# Reading an interface: a minibinder against a zinc regulator

Our target is a zinc-specific metallo-regulatory protein from Negativicutes.

Here is its sequence: MKDTIHLLREKGFKVTPQRRAVIEALLECGKFPTAQQILEYVRKIHPEIGVDTVYRNLNLLADIGAIQQINVRGRDGNVFELTQGHHHHFICLGCGHTQCLDYCPVREKDLEQTATAYEFDIVSHSLEFYGFCQNCRVNRV

Our binder is a 63-residue helical miniprotein, and it starts as: SLIEELRILREEKRILDIMYDILFANSGYVDIKYLIEVDNKINDVDERIDKVIREIKEEIASQ

The two are predicted to dock like this:
Amino acid sequence: MKDTIHLLREKGFKVTPQRRAVIEALLECGKFPTAQQILEYVRKIHPEIGVDTVYRNLNLLADIGAIQQINVRGRDGNVFELTQGHHHHFICLGCGHTQCLDYCPVREKDLEQTATAYEFDIVSHSLEFYGFCQNCRVNRV
Amino acid sequence: SLIEELRILREEKRILDIMYDILFANSGYVDIKYLIEVDNKINDVDERIDKVIREIKEEIASQ
């Protein structure tokens, strides 16, 4: 909560009651809530909040690095993770199970070499793996 | 009327959302203060929409 609020203010954004409620939803709705779950939570506090306002806040939070938006293939929506820092995931194509990868498989040396070769300043990257969890791999029919 | 005020606020919101989307998509080329300014205006409009909707519901309930 406080780290996210600090980052918003550091970037120059106000922390409105509605924006605070979205952040609270990310803390309270489990590790990987959907936008619909976030909306349902926030509407308990602000019943008149629009879907567009919730998405605007989620997109802003993702842009400043306070959350990650994770595409869970085989489903209509994305899930969101309130996180601090560099984070990657495994996503099961069978059931949508999302598991954190607690290290980065991209070596810093490779990033530096790529940045030099292409004359880029790399500020971030994203990497997700899609496959089948143990249950879905065993039970594939 | 409250219904007309809501209509005006929703149109203002639509225009501000378009402006926000353009600024957000071009954030690398535009001073962030313009995005923050539009964000503030959207937050104000959202608050007013919520207030007007509550007033409409109260008026209906009183009839």
């Amino acid at each position: 909560m406080k780290d996210t609020i600090h980052l918003l203010r550091e970037k120059g954004f106000k922390v409105t009651p509605q924006r605070r409620a979205v952040i609270e939803a990310l803390l309270e709705c489990g590790k990987f809530p959907t936008a619909q779950q976030i909306l349902e939570y926030v509407r308990k506090i602000h019943p008149e909040i629009g879907v567009d306002t919730v998405y605007r806040n989620l997109n802003l939070l993702a842009d400043i690095g306070a959350i990650q938006q994770i595409n869970v293939r085989g489903r209509d929506g994305n899930v969101f993770e309130l996180t601090q820092g560099h984070h990657h995931h495994f996503i099961c194509l069978g059931c949508g199970h999302t598991q954190c990868l607690d290290y980065c498989p991209v070596r810093e040396k490779d990033l530096e070499q790529t940045a030099t070769a292409y004359e880029f300043d790399i500020v971030s990257h994203s990497l997700e793996f899609y496959g089948f969890c143990q249950n879905c791999r065993v039970n594939r029919v | 009327s409250l219904i007309e005020e809501l209509r005006i606020l929703r149109e203002e919101k639509r225009i501000l959302d378009i402006m926000y989307d353009i600024l957000f998509a071009n954030s690398g080329y535009v001073d962030i203060k313009y995005l923050i300014e539009v964000d503030n205006k959207i937050n104000d409009v959202d608050e007013r929409i919520d207030k007007v909707i509550r007033e409409i519901k109260e008026e209906i309930a009183s009839q």

The site on the target combines loops and helices. One loop presents G12, F13, K14 and T16, followed by Q18 and R19 on a helix. Another loop carries H46 and E48, leading into a helical stretch with D52, T53, R56, N59, L60 and D63.

We compare each design with the best so far, which we call the reference. Every gain, loss and tie, like every structure, is computed rather than measured.

## 1. I36H

We begin on the binder's second helix with I36H, whose predicted effect on binding is unfavorable. Isoleucine lies against the target's G12 and F13, whereas the histidine design cannot be placed reliably. A polar ring is probably a poor partner for this patch of backbone and aromatic surface.

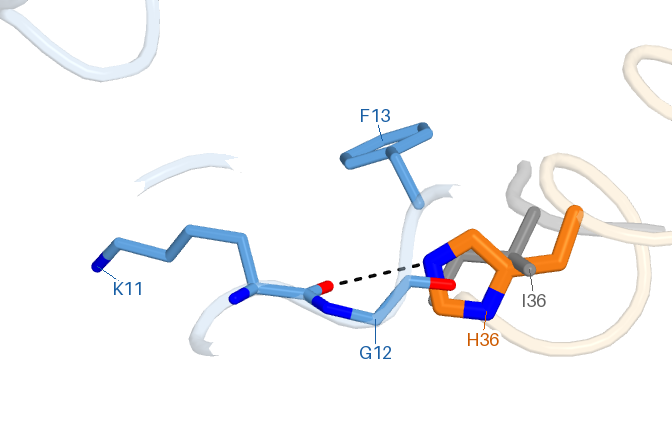
I36H beside target K11, G12 and F13, with the old side chain gray, the new one orange and target residues blue. Throughout, dashed lines are the polar contacts of just the one model drawn; a bond that most other predictions lack is treated as absent in the text.

## 2. K13L

Against the reference, K13L, on the first helix, is predicted to be the weaker binder. Lysine forms a salt bridge with target D52 and a hydrogen bond to T53. Leucine can supply neither, which plausibly explains the loss, although its own position on the target remains uncertain.

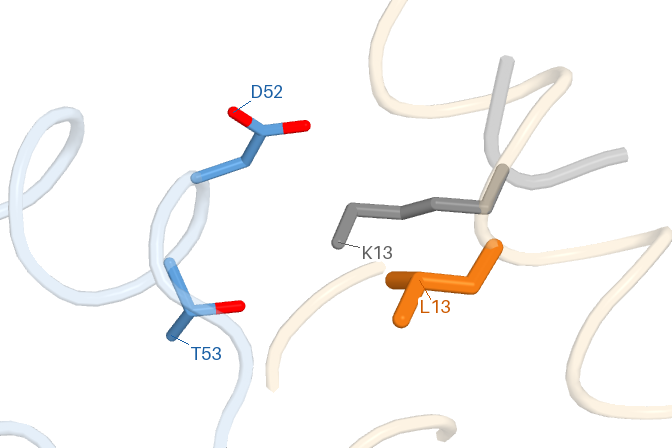
K13L with target D52 and T53.

## 3. L35S

With L35S, on the second helix, affinity is estimated to be lower than the reference's. Leucine rests against target F13, and with serine no dependable binding arrangement emerges. A small polar side chain may give up hydrophobic cover, or support the helix less well. The starting design remains our reference.

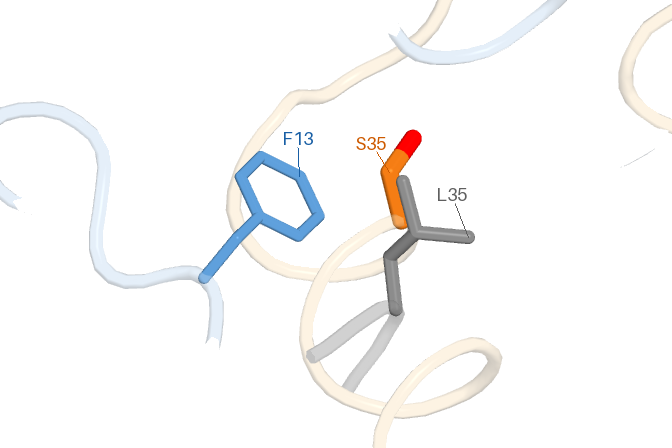
L35S near target F13.

## 4. S27R

For S27R, on the first helix, the computed effect on binding is favorable. Serine has no lasting contact with the target, while arginine lies against target D63 and forms a salt bridge with it. Length and positive charge together seem to bring this acid within reach. We carry S27R forward.

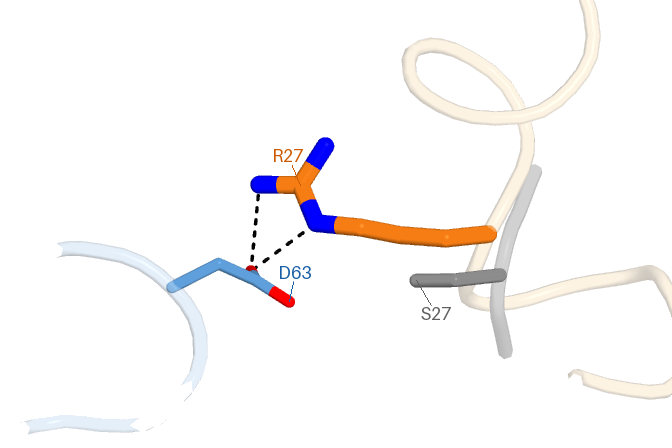
S27R alongside target D63.

## 5. D39K

Compared with this new reference, D39K, on the second helix, is expected to bind far more weakly. Aspartate touches target F13 and forms salt bridges with R19 and R56. The lysine design has no trustworthy placement, but the chemistry suggests a reason: it removes the arginines' partner and offers them another positive charge.

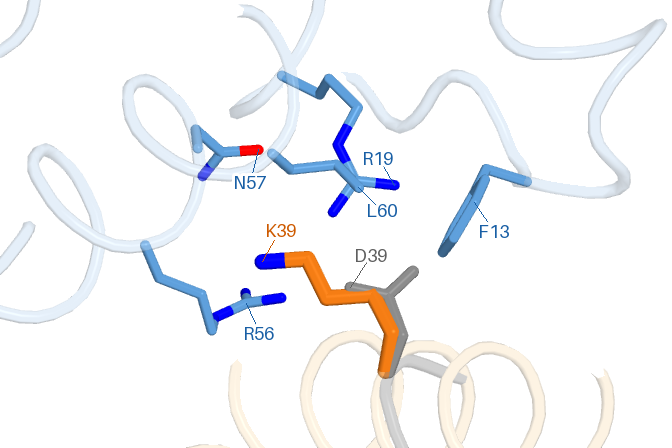
D39K laid onto the earlier design's pose, with target F13, R19, R56, N57 and L60.

## 6. N40D

The estimated affinity of N40D, one residue along, is close to the reference's. Both side chains lean on target K14. You might expect the acid to pair with that lysine, yet no salt bridge appears. Elsewhere, binder L35 settles against target F13 and binder D46 against target Q18, without evident benefit. We keep N40.

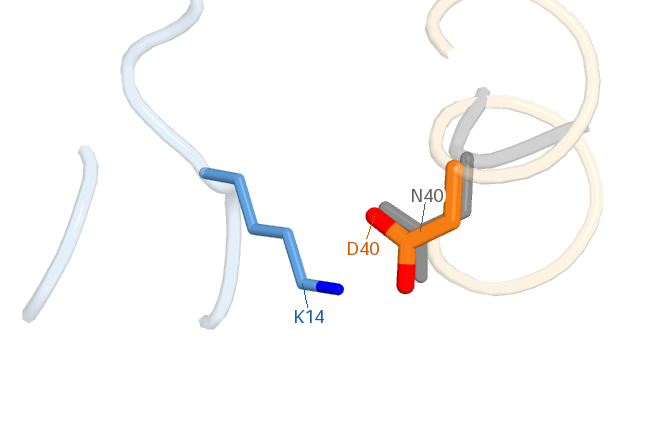
N40D next to target K14.

## 7. F24D

The predicted effect of F24D, on the first helix, is strongly unfavorable. In the reference, the ring covers target N59 and D63; with aspartate, the complex is left uncertain. We lose a broad packing surface and would bring a negative charge near target D63, and either could contribute.

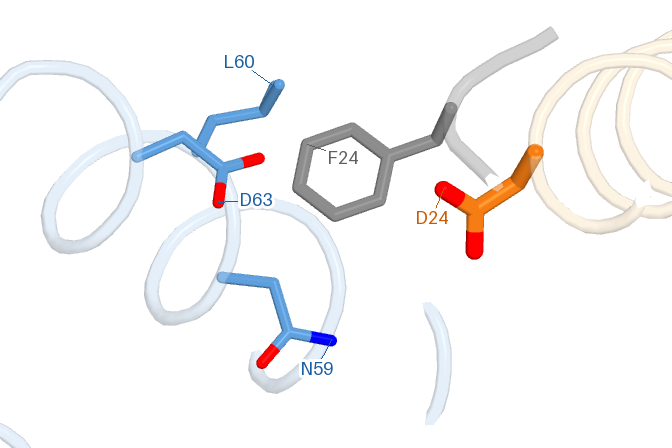
F24D with target N59, L60 and D63.

## 8. K13N

K13N, also on the first helix, is modelled as a weaker binder than the reference. Lysine's links to target D52 and T53 disappear, and asparagine makes no consistent contact in their place. Since leucine also loses here, polarity alone seems insufficient: the position probably needs lysine's reach, its charge, or both.

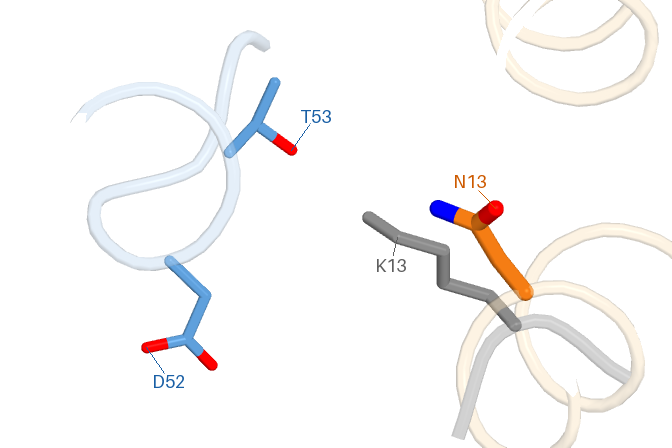
K13N near target D52 and T53.

## 9. I3L

For I3L, near the start of the first helix, estimated affinity is about level with the reference's. Neither side chain steadily engages the target, so a tie makes sense. Binder L35 again gains contact with target F13, with no apparent payoff, and I3 stays.

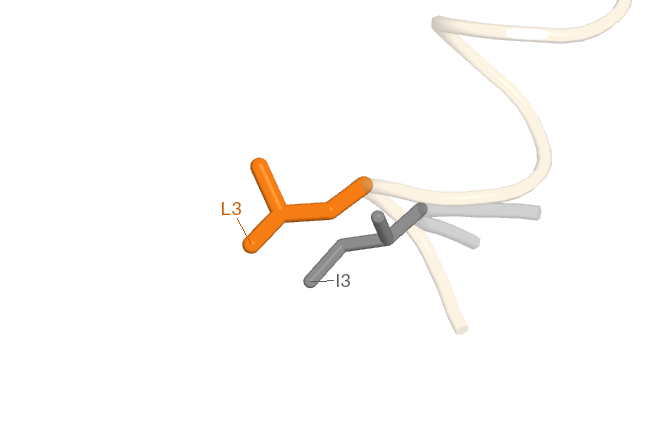
I3L, with no target residue close enough to be drawn.

## 10. I53V

I53V, late in the second helix, has an essentially neutral computed effect on binding. Valine sits against target E48 as isoleucine does, so the extra carbon appears dispensable for this contact. The reference is unchanged.

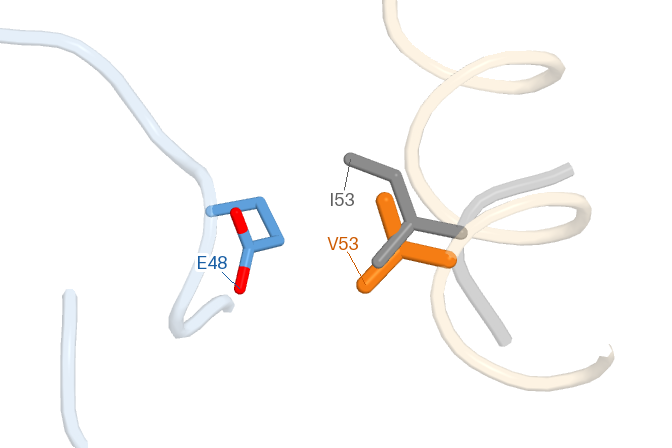
I53V beside target E48.

## 11. L35M

L35M is predicted to bind about as well as the reference. In that reference, leucine only grazes target F13, whereas methionine makes fuller contact. Recall that serine fares worse at this second-helix position. Taken together, the results suggest that a sizeable hydrophobic side chain matters more than how closely it meets the ring. We retain leucine.

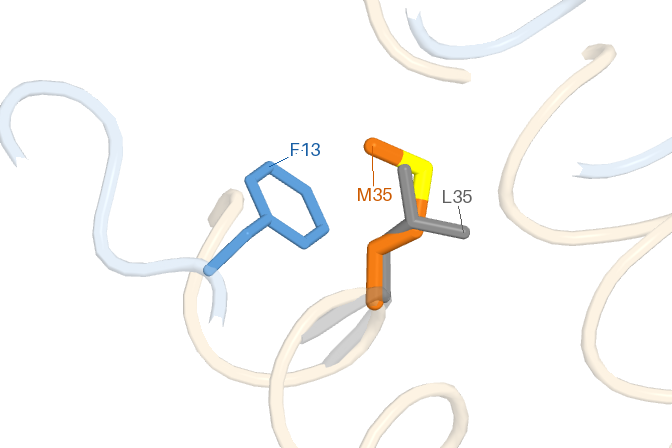
L35M alongside target F13.

## 12. I53T

With I53T, estimated affinity stays near the reference's. Threonine keeps isoleucine's branching near the backbone and its contact with target E48, while the added hydroxyl makes no hydrogen bond to the target. The position seems to tolerate polarity without rewarding it, and we keep I53.

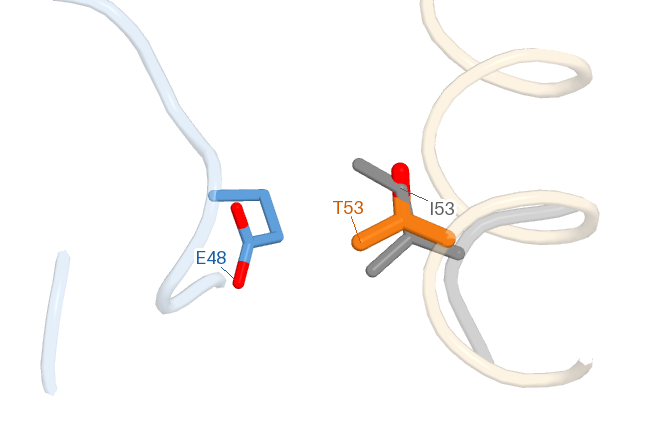
I53T with target E48.

## 13. D17N

The modelled effect of D17N, on the first helix, is favorable for binding. Aspartate puts a negative charge close to the target's own acidic D52. Asparagine is nearly the same size, but it is neutral and hydrogen-bonds to that residue. We are probably exchanging a repulsion for an attraction, and D17N joins S27R in the reference.

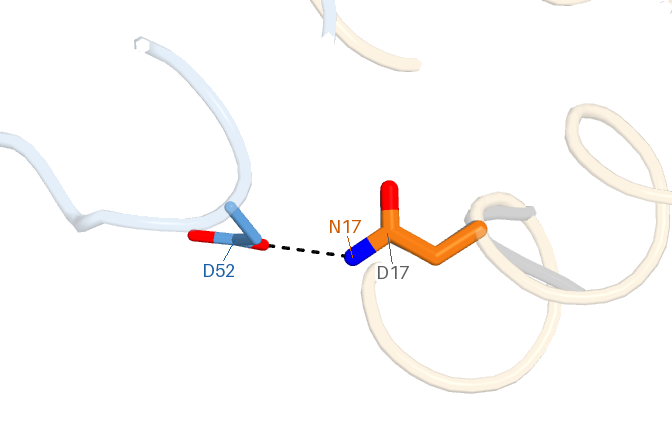
D17N next to target D52.

## 14. D50E

Against the updated reference, D50E, on the second helix, is predicted to be the stronger binder. Aspartate hydrogen-bonds to target Q18. Glutamate instead hydrogen-bonds to target H46 and rests against it. The charge is the same, so the gain likely comes from an extra methylene letting the acid reach a better partner. We carry D50E forward too.

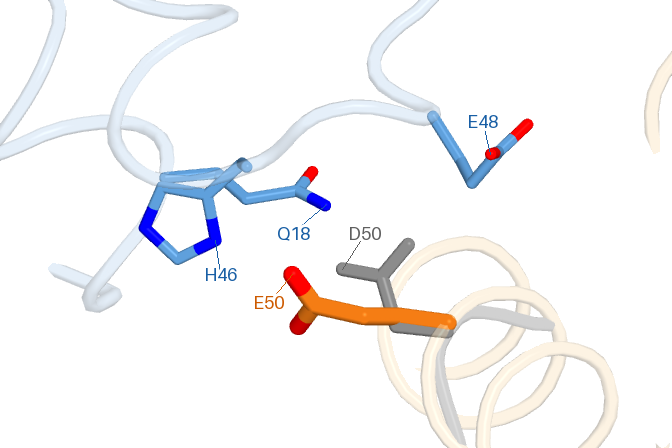
D50E with target Q18, H46 and E48.

## 15. I42L

The affinity of I42L, midway along the second helix, is estimated to be similar to the reference's. Both isomers lie against target R56, whose long side chain offers nonpolar surface as well as charge. Binder D46 also gains packing with target T53. Either branching pattern apparently serves, and I42 remains.

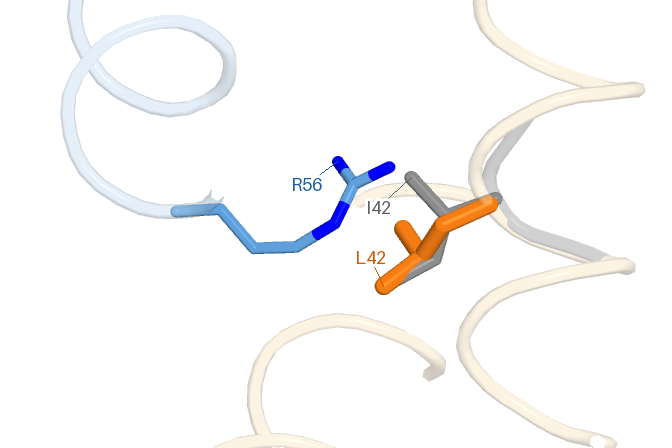
I42L beside target R56.

## 16. I53Y

I53Y makes no appreciable difference to predicted binding. Tyrosine, like isoleucine, meets target E48. We have now seen smaller, more polar and aromatic replacements keep that contact and tie, suggesting that the target's loop places few demands on this side chain. The reference stands.

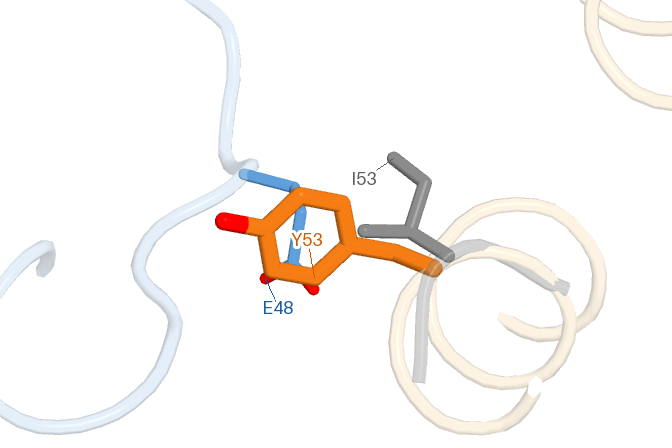
I53Y near target E48.

## 17. Y20W

Y20W, on the first helix, is expected to be about as good a binder as the reference. Each ring lies against target R56. Aromatic faces are common partners for arginine, and tyrosine seems to provide enough surface already, so we keep it.

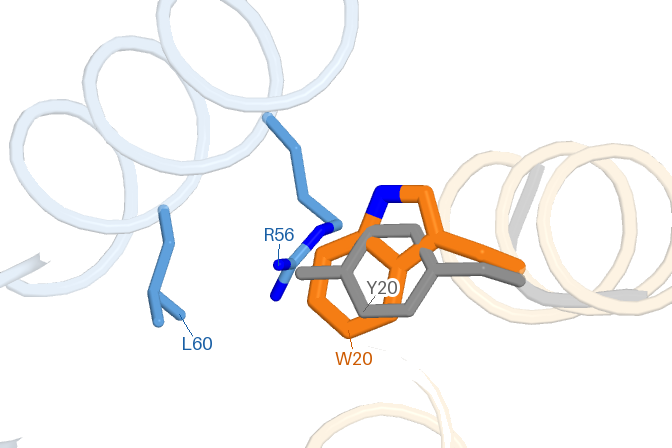
Y20W with target R56 and L60.

## 18. N17Y

For N17Y, on the same helix, affinity is estimated to fall below the reference's. Asparagine hydrogen-bonds to target D52. Tyrosine hydrogen-bonds to the backbone of target D52 and T53, presses against D52 and R56, and hydrogen-bonds to R56 as well. These richer contacts do not explain the loss. Fitting in the larger ring may carry a cost, but that is conjecture. We retain N17.

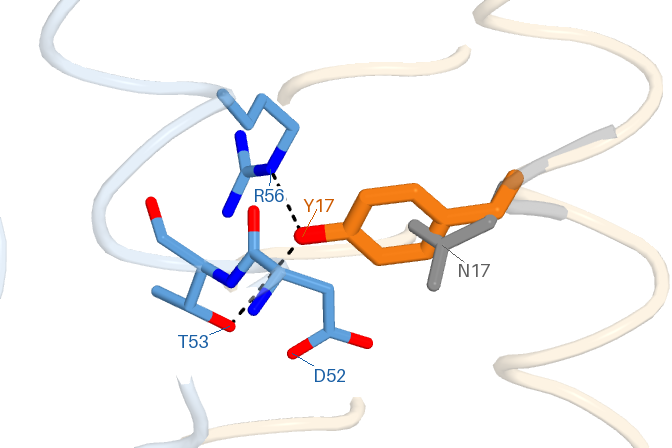
N17Y among target D52, T53 and R56.

## 19. D39P

The computed effect of D39P on binding is severely unfavorable. Aspartate contacts target F13 and pairs with R19 and R56, while the proline design yields no reliable bound structure. Proline may also distort the binder's second helix. Lysine and proline both remove the carboxylate, however, making its loss the likely common cause.

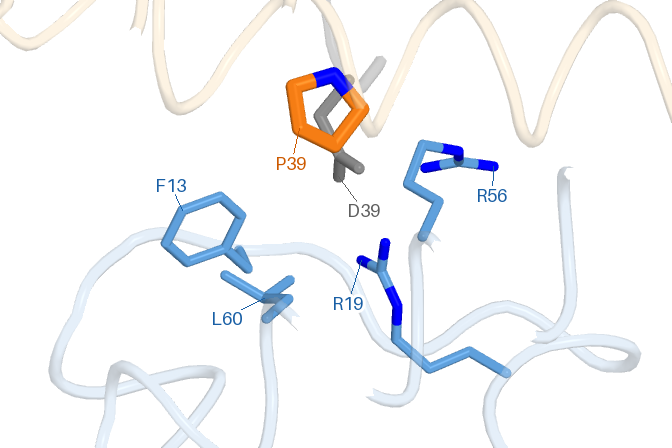
D39P laid onto the earlier design's pose, with target F13, R19, R56 and L60.

## What this target wants from a binder

The best design in the series carries S27R, D17N and D50E. It is predicted to bind far better than the start, and its interface is modelled with confidence.

Here is its sequence: SLIEELRILREEKRILNIMYDILFANRGYVDIKYLIEVDNKINDVDERIEKVIREIKEEIASQ

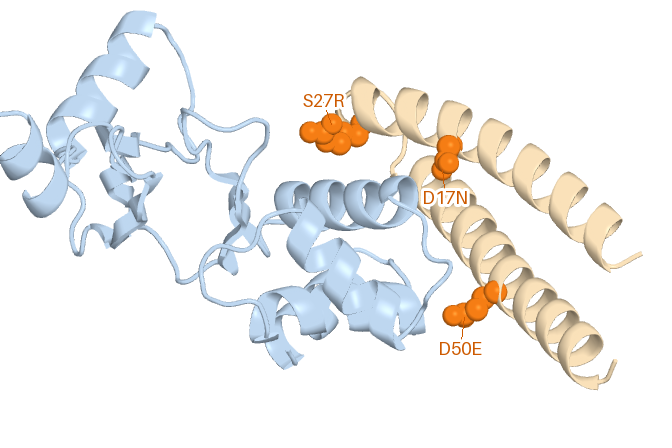
The whole final complex, with the target pale blue, the binder pale orange and side chains that differ from the start as orange spheres.

The predictions favor, above all, an acid at binder position 39, facing target R19 and R56, and a broad nonpolar side chain at 24, over target N59 and D63. The largest predicted losses come at these positions, though the replacements tried are all drastic. Beside the target's F13 loop, they favor hydrophobic binder residues: isoleucine at 36, and leucine or methionine at 35.

Around that center, they favor matching both charge and reach. Target D52 is best served by binder K13 and a small neutral amide at 17. Target D63 suits an arginine at binder position 27, and target H46 suits the longer acid, glutamate, at 50. Binder N43 and D46 also engage target R56, and binder K57 pairs with target E48, but no mutation tests their importance.

There is room to vary binder position 53, and conservative changes at 3, 20, 40 and 42 are predicted to be neutral. What the predictions discourage is placing like charges together, making the hydrophobic contacts at 24, 35 or 36 polar, putting proline at 39, or trading the compact amide at 17 for a bulky ring, even one that touches more of the target.